Side-chain changes in a minibinder directed at a bacterial Prevent-host-death protein

The surface that the binder covers on its target, a Prevent-host-death protein from Propionibacteriales, consists of several strands dotted with acidic residues, two short stretches of helix and a histidine-containing loop. The 83-residue binder lies across it using its second and third helices and the loop between them. All structures and binding outcomes described here are computed predictions, not measurements.

Target sequence: MTNGTLSYDSVAEARANFKDLSVAASEGRPARYMREGKSVAVVDLDRLVRTVALLHPAKAEVFHEDDAVGLAIPELGLAVEGDTLDDAVVDMVEALRDYAQDWVDHLRTASNHSDNWGVVQIIEGSDDAYLTKWILGQVS

Starting binder sequence: QELEEAFREQLEVLEDFEFRAGPDNPLVAYYARQAEASRRQIERINRRGDPNGPRIRRYLLIAMEYLLEQLKESEEEFLARQQ

Backbone model:
């Protein structure tokens, strides 16, 4: 490690020094390399998820009825219901995980879905407890 | 009913998109799965028989209208690429 910031000009150089990139990322230091004319960052997952979750709230809407709770994330076209809010949240977590899988597999190149990459980082990088907090607007 | 009418429109646009792009197109397949999910949700809400359920039906309508907009945009993009 020659300095606090790591920047490699090629995939080959990054590959040869991958441990250094990983260590820099884990310490929160800038770490990047060039691939096909694009700069690619290596970033600690928990830091990335926390940052994106603060910038991109779920904006979930809760609807209470006599015998059910509805929960929607309109920005993603997702709606669920349950007997309680907790039940609805469990179903919404599953719906979010299904969306993220579809995004990775198929939707990421569609122009009306490609900008959801940040939400997918939140979903894929969060356990159910953190994702529940994000749904409920309780992240900090 | 607004919800059933919105679902009918969702199916009509999806059928047109499938005809133009084919059932194996990944976006067609995605929207087909969403339409099937919408159908199940409508059937479940209808079985509940909730006389005060306009709010529950309203949340599904909001999500379905967003899905319909996304579906229309995806078809428009597909058609634009065929020139």
């Amino acid at each position: 490690m020659t300095n606090g910031t790591l920047s490699y000009d090629s995939v080959a150089e990054a590959r040869a020094n991958f441990k250094d990139l990983s260590v820099a990322a884990s310490e929160g230091r800038p770490a990047r390399y060039m691939r096909e004319g694009k700069s690619v960052a290596v970033v600690d997952l928990d830091r990335l998820v926390r940052t994106v979750a603060l910038l991109h709230p779920a904006k979930a809407e809760v609807f209470h009825e006599d015998d059910a709770v509805g929960l929607a994330i309109p920005e993603l076209g997702l709606a669920v219901e349950g007997d309680t809010l907790d039940d609805a949240v469990v179903d919404m977590v599953e719906a979010l995980r299904d969306y993220a899988q579809d995004w990775v597999d198929h939707l990421r190149t569609a122009s009306n879905h490609s900008d959801n990459w940040g939400v997918v980082q939140i979903i894929e990088g969060s356990d159910d407890a953190y994702l529940t907090k994000w749904i409920l607007g309780q992240v900090s | 009913q607004e919800l059933e009418e919105a679902f009918r429109e969702q199916l009509e646009v999806l059928e047109d998109f499938e005809f133009r792009a084919g059932p194996d197109n990944p976006l067609v397949a995605y929207y087909a799965r969403q339409a099937e999910a919408s159908r199940r949700q409508i059937e479940r809400i209808n079985r509940r028989g909730d006389p005060n359920g306009p709010r529950i039906r309203r949340y599904l309508l909001i999500a379905m209208e967003y899905l319909l907009e996304q579906l229309k945009e995806s078809e428009e993009e597909f058609l634009a690429r065929q020139q």

Each mutant is compared with the parent sequence, meaning the best design up to that point. Changes are always made in the binder.

The Arg48Val change is expected to weaken the complex. Arg48, in the binder's connecting loop, forms salt bridges with target Asp67, Glu81 and Asp83, whereas valine makes no lasting contact. A short, uncharged side chain presumably has nothing to offer this acidic cluster, and the arginine stays.

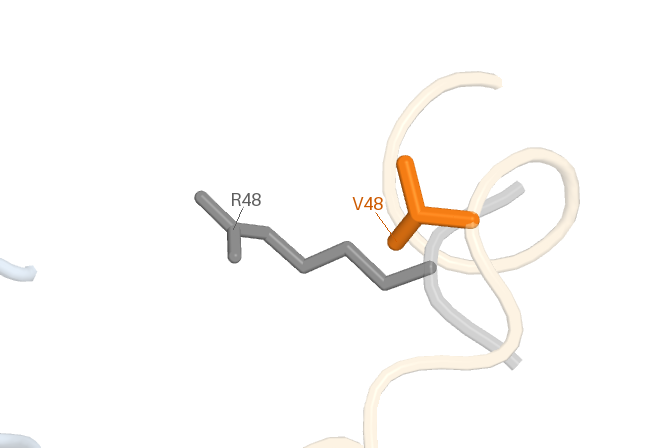
Arg48Val, with the old binder laid onto the new pose and no target residue near enough to draw; close-ups show old side chains in gray, new ones in orange and target residues in blue. Here and below, any dashes link polar atoms that lie close in one sampled model; the text follows the consensus of the predictions, so the two can differ.

For the Tyr31Trp mutant, binding probably deteriorates sharply. Tyr31, on the binder's second helix, hydrogen-bonds to target His113, but with tryptophan the complex cannot be modelled reliably. The larger double ring may be hard to accommodate beside the target loop. The change is dropped.

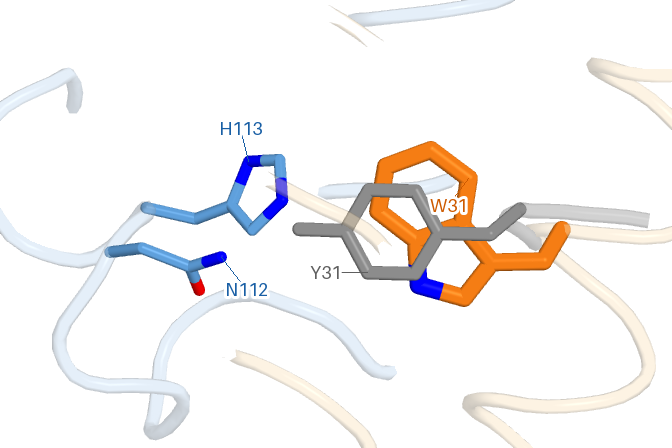
Tyr31Trp, shown with target Asn112 and His113.

Glu77Arg brings a loss of predicted affinity. Glu77, late in the third helix, hydrogen-bonds to both the side chain and the backbone of target Ser111. Arginine rests against that serine and keeps one bond, but loses the one to the backbone. A carboxylate may be the better partner for this pair of polar groups, so glutamate remains.

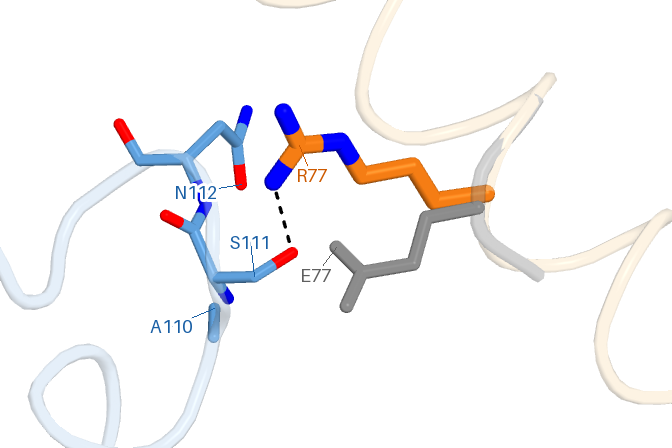
Glu77Arg beside target Ala110, Ser111 and Asn112.

Together, Ile45Asp and Tyr59Leu are expected to leave the complex about as stable as before. Ile45, on the second helix, only grazes target Glu81, and aspartate makes no persistent contact. On the third helix, Tyr59 lies against target Phe63, while leucine also reaches Glu61, Gly70, Leu71 and Ala72. Elsewhere, binder Gln70 gains a hydrogen bond to the target's Glu75 backbone, but binder Arg48 loses target Asp83 and binder Tyr66 loses target Leu76. Gains and losses may cancel, and neither change is kept.

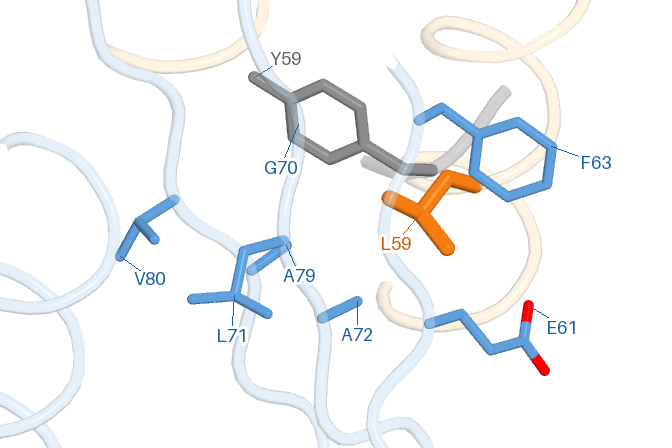
Tyr59Leu among target residues including Glu61, Phe63, Gly70, Leu71 and Ala72.

For the mutant combining Tyr30Glu and Arg33Val, binding probably becomes much weaker. In the parent sequence, these second-helix residues work side by side: Tyr30 packs against target Tyr99, Asp102, Leu107 and His113, and Arg33 forms a salt bridge with Asp102. The mutant yields no dependable binding arrangement and is discarded. Losing the ring, losing the positive charge and placing an acid near Asp102 could each contribute.

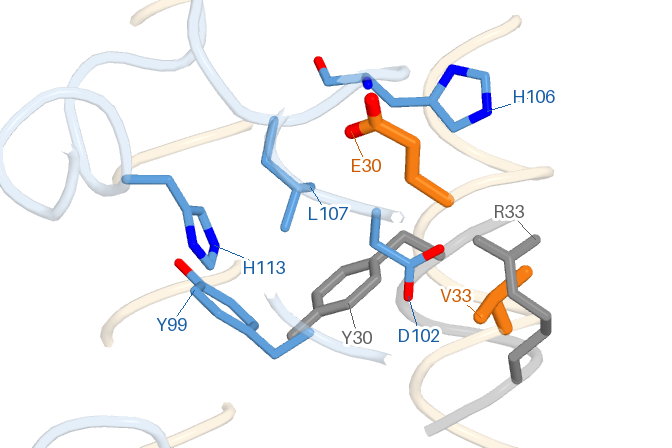
Tyr30Glu and Arg33Val laid onto the earlier design's pose, with target Tyr99, Asp102, His106, Leu107 and His113.

Predicted affinity falls with Glu77Val. Valine has no polar side-chain atoms to replace the two hydrogen bonds to target Ser111, and it merely brushes that residue. As with arginine, the result suggests that this third-helix position benefits from the full pair of bonds. Glutamate is retained.

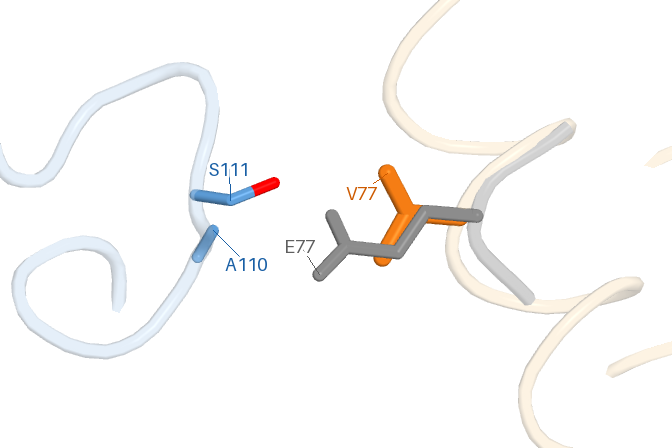
Tyr31 aside, the view shows Glu77Val with target Ala110 and Ser111.

Tyr31Pro with Arg33Phe is expected to weaken the complex greatly. These second-helix changes remove the groups that bond to target His113 and Asp102, and no credible complex emerges. Proline tends to disrupt helices, and phenylalanine cannot form a salt bridge, but their effects cannot be separated here. Both are dropped.

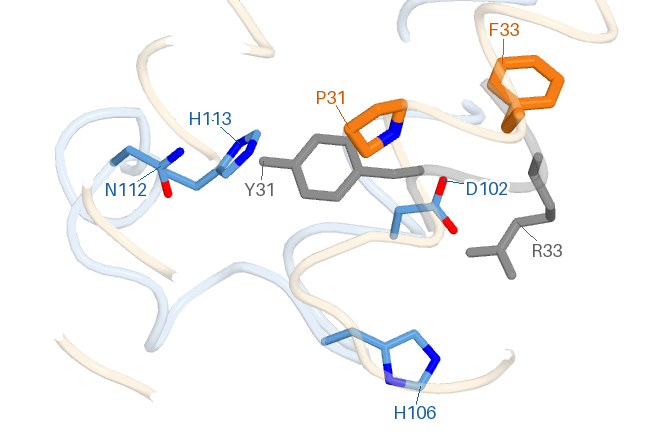
Arg33Phe and Tyr31Pro laid onto the earlier design's pose, with target Asp102, His106, Asn112 and His113.

For the Tyr31Phe and Ala63Gly double mutant, binding probably worsens severely. Phenylalanine lacks the hydroxyl through which Tyr31 can bond to target His113. Glycine removes the third-helix methyl group that rests on target Gly77 and may also loosen the helix. The binder's placement becomes uncertain, either change could be responsible, and the parent sequence stands.

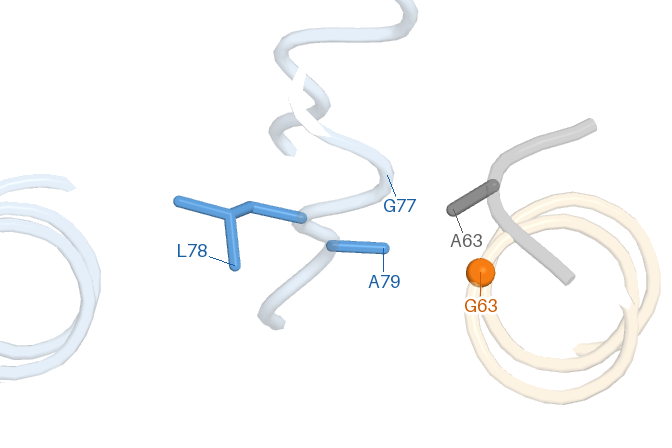
Ala63Gly near target Gly77, Leu78 and Ala79.

Tyr31Asn gives roughly the same predicted affinity as the parent sequence. Asparagine has no stable contact with the target, so the bond to His113 disappears, while binder Gln70 gains a hydrogen bond to target Asn112. The His113 bond thus appears dispensable, and its loss alone is unlikely to explain the earlier mutants at this position. A small polar residue may simply be easier to accommodate than tryptophan, proline or phenylalanine, although the last two come only with other changes. Tyrosine stays.

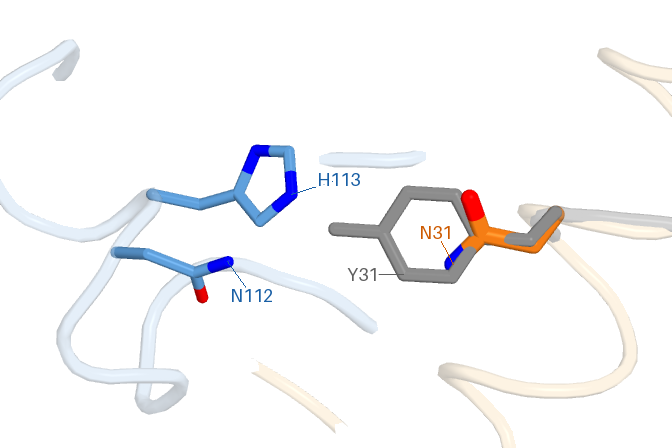
Tyr31Asn next to target Asn112 and His113.

The third-helix pair Ile56Leu and Tyr66Gly is expected to strengthen the complex greatly. Leucine preserves the backbone hydrogen bond and packing that Ile56 makes with target Glu65, and adds packing on Ala68. Glycine only skims target Pro74, giving up the tyrosine's contacts from Pro74 to Gly77, including a bond to the Glu75 backbone.

Nearby, binder Arg55 gains a hydrogen bond to the target's His64 backbone, binder Ile62 meets target Phe63, and binder Ala63 shifts from target Gly77 to Ala79. Binder Tyr30 loses its contact with target His113. Removing the ring may let the helix settle onto the strands, or leucine may fit them better; neither change is tested alone. This mutant becomes the parent sequence.

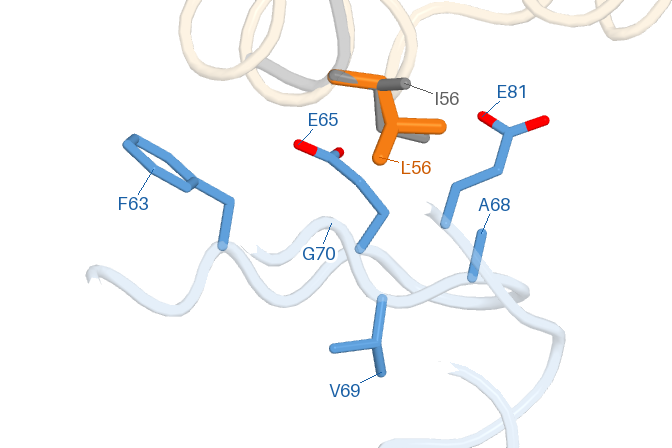
Ile56Leu with target residues including Phe63, Glu65, Ala68 and Val69.

For the Gln41Met mutant, binding probably suffers badly. Gln41, on the second helix, hydrogen-bonds to the backbone of target Ala79. Methionine packs on target Val80 and Glu81 instead, but cannot donate that bond. The strand's backbone seems to need a polar partner, and the change is set aside.

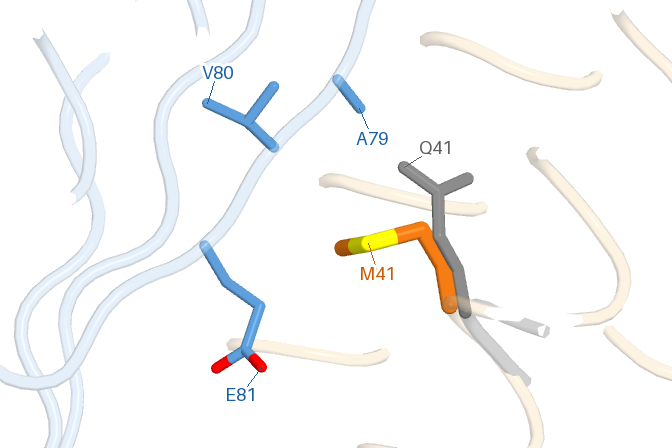
Gln41Met beside target Ala79, Val80 and Glu81.

Gln41Phe causes a large loss of predicted affinity. The ring covers target Ala79, Val80 and Glu81 without replacing the hydrogen bond. Binder Arg55 also loses its backbone bond and packing with target Glu65, and binder Leu56 leaves target Ala68, suggesting that the added bulk disturbs the third helix. Glutamine is kept.

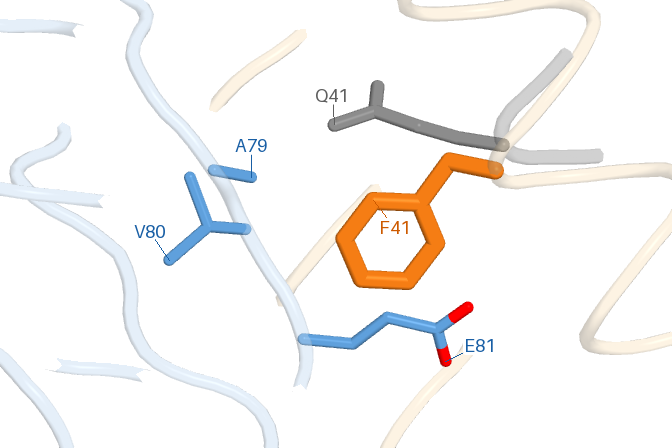
Gln41Phe against target Ala79, Val80 and Glu81.

Leu27Ala is expected to weaken the complex substantially. Leu27, early in the second helix, packs on target Ala110, whereas alanine makes only glancing contact with His106 and Leu107. Binder Arg48 gains a bond to the target's Asp67 backbone and binder Ala63 regains target Gly77, but these apparently cannot offset the lost hydrophobic bulk. Leucine remains.

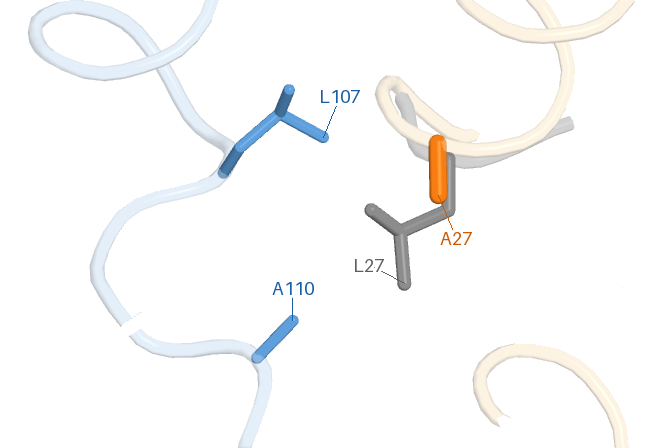
Leu27Ala near target Leu107 and Ala110.

For the mutant carrying Gln41Met and Lys72Arg, binding probably declines. Methionine again forfeits the bond to target Ala79, this time packing only on Val80. Binder Arg48 gains a bond to the target's Asp67 backbone, and binder Tyr59 loses one to target Glu81. The predicted loss is milder than with Gln41Met alone, which the contacts do not explain, since neither lysine nor arginine at third-helix position 72 steadily touches the target. Neither change is adopted.

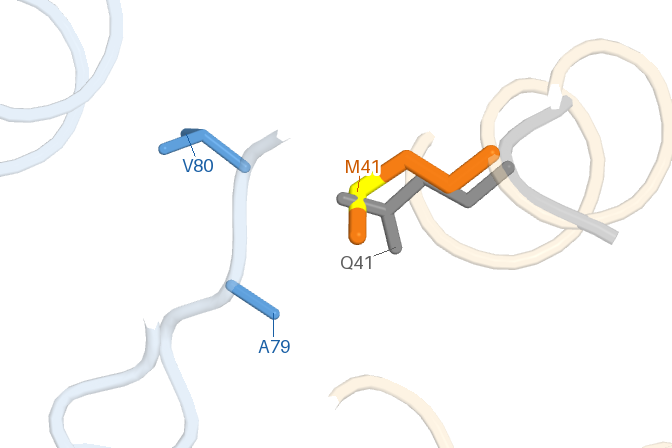
Gln41Met in the double mutant, with target Ala79 and Val80.

Leu27Met leaves predicted affinity essentially level. Methionine maintains the packing on target Ala110 and extends it to Leu107. Taken with the alanine result, this suggests that the position needs a sizeable hydrophobic side chain but is flexible about its shape. The parent sequence is unchanged.

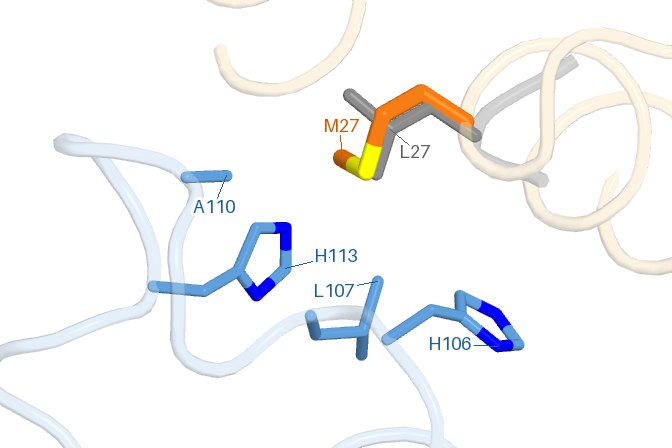
Leu27Met with target His106, Leu107, Ala110 and His113.

Tyr59Ala is expected to strengthen the complex. In the current parent sequence, this third-helix tyrosine packs on target Phe63, Gly70, Ala79, Val80 and Glu81, and hydrogen-bonds to Glu81. Alanine keeps only Phe63 and Gly70, yet binder Leu56 now reaches target Val69, and binder Ala63 gains target Gly77 and Leu78. The smaller side chain plausibly lets the helix sit closer to the strands, which the intermediate-sized leucine may not have achieved in its earlier double mutant. The change is carried forward.

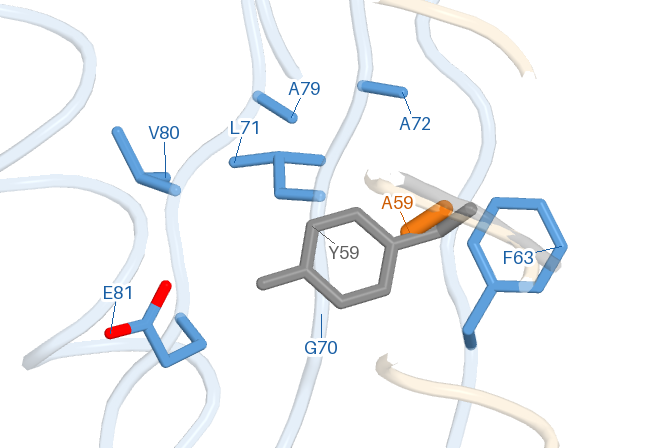
Tyr59Ala among target residues including Phe63, Gly70, Ala79, Val80 and Glu81.

The best design overall combines Ile56Leu, Tyr59Ala and Tyr66Gly. Its interface is modelled with confidence, and its predicted binding is far better than that of the starting binder.

Final binder sequence: QELEEAFREQLEVLEDFEFRAGPDNPLVAYYARQAEASRRQIERINRRGDPNGPRLRRALLIAMEGLLEQLKESEEEFLARQQ

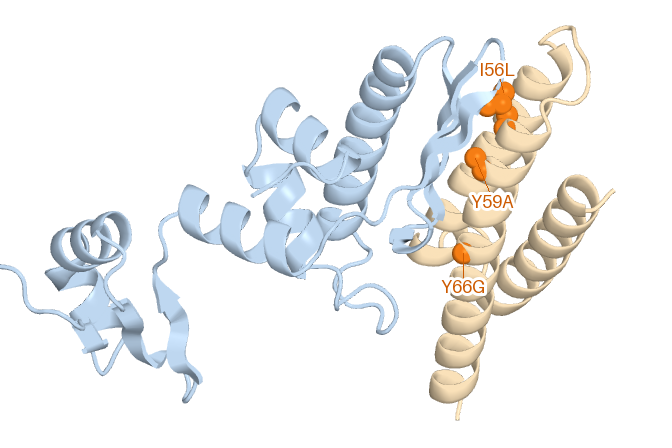
The whole final complex, with the target pale blue, the binder pale orange and side chains that differ from the start as orange spheres.

Against this target, the predictions favor a third helix with modest side chains facing the strands: leucine at binder position 56, alanine at 59 and 63, and glycine at 66, the last supported only together with Leu56. Tyrosines at 59 and 66 make many contacts, yet the designs without them fare better. On the second helix, the predictions favor leucine or methionine at 27 against target Ala110, and retaining the Tyr30 and Arg33 pair around target Asp102. Position 31 accepts tyrosine or, in the starting design, asparagine.

The favored polar anchors are binder Gln41 on the target's Ala79 backbone, Arg48 at the acidic cluster around target Asp83, and Glu77 on target Ser111. The changes to avoid, by these predictions, are hydrophobic replacements at those three anchors, arginine at 77, tryptophan at 31 and shortening 27 to alanine.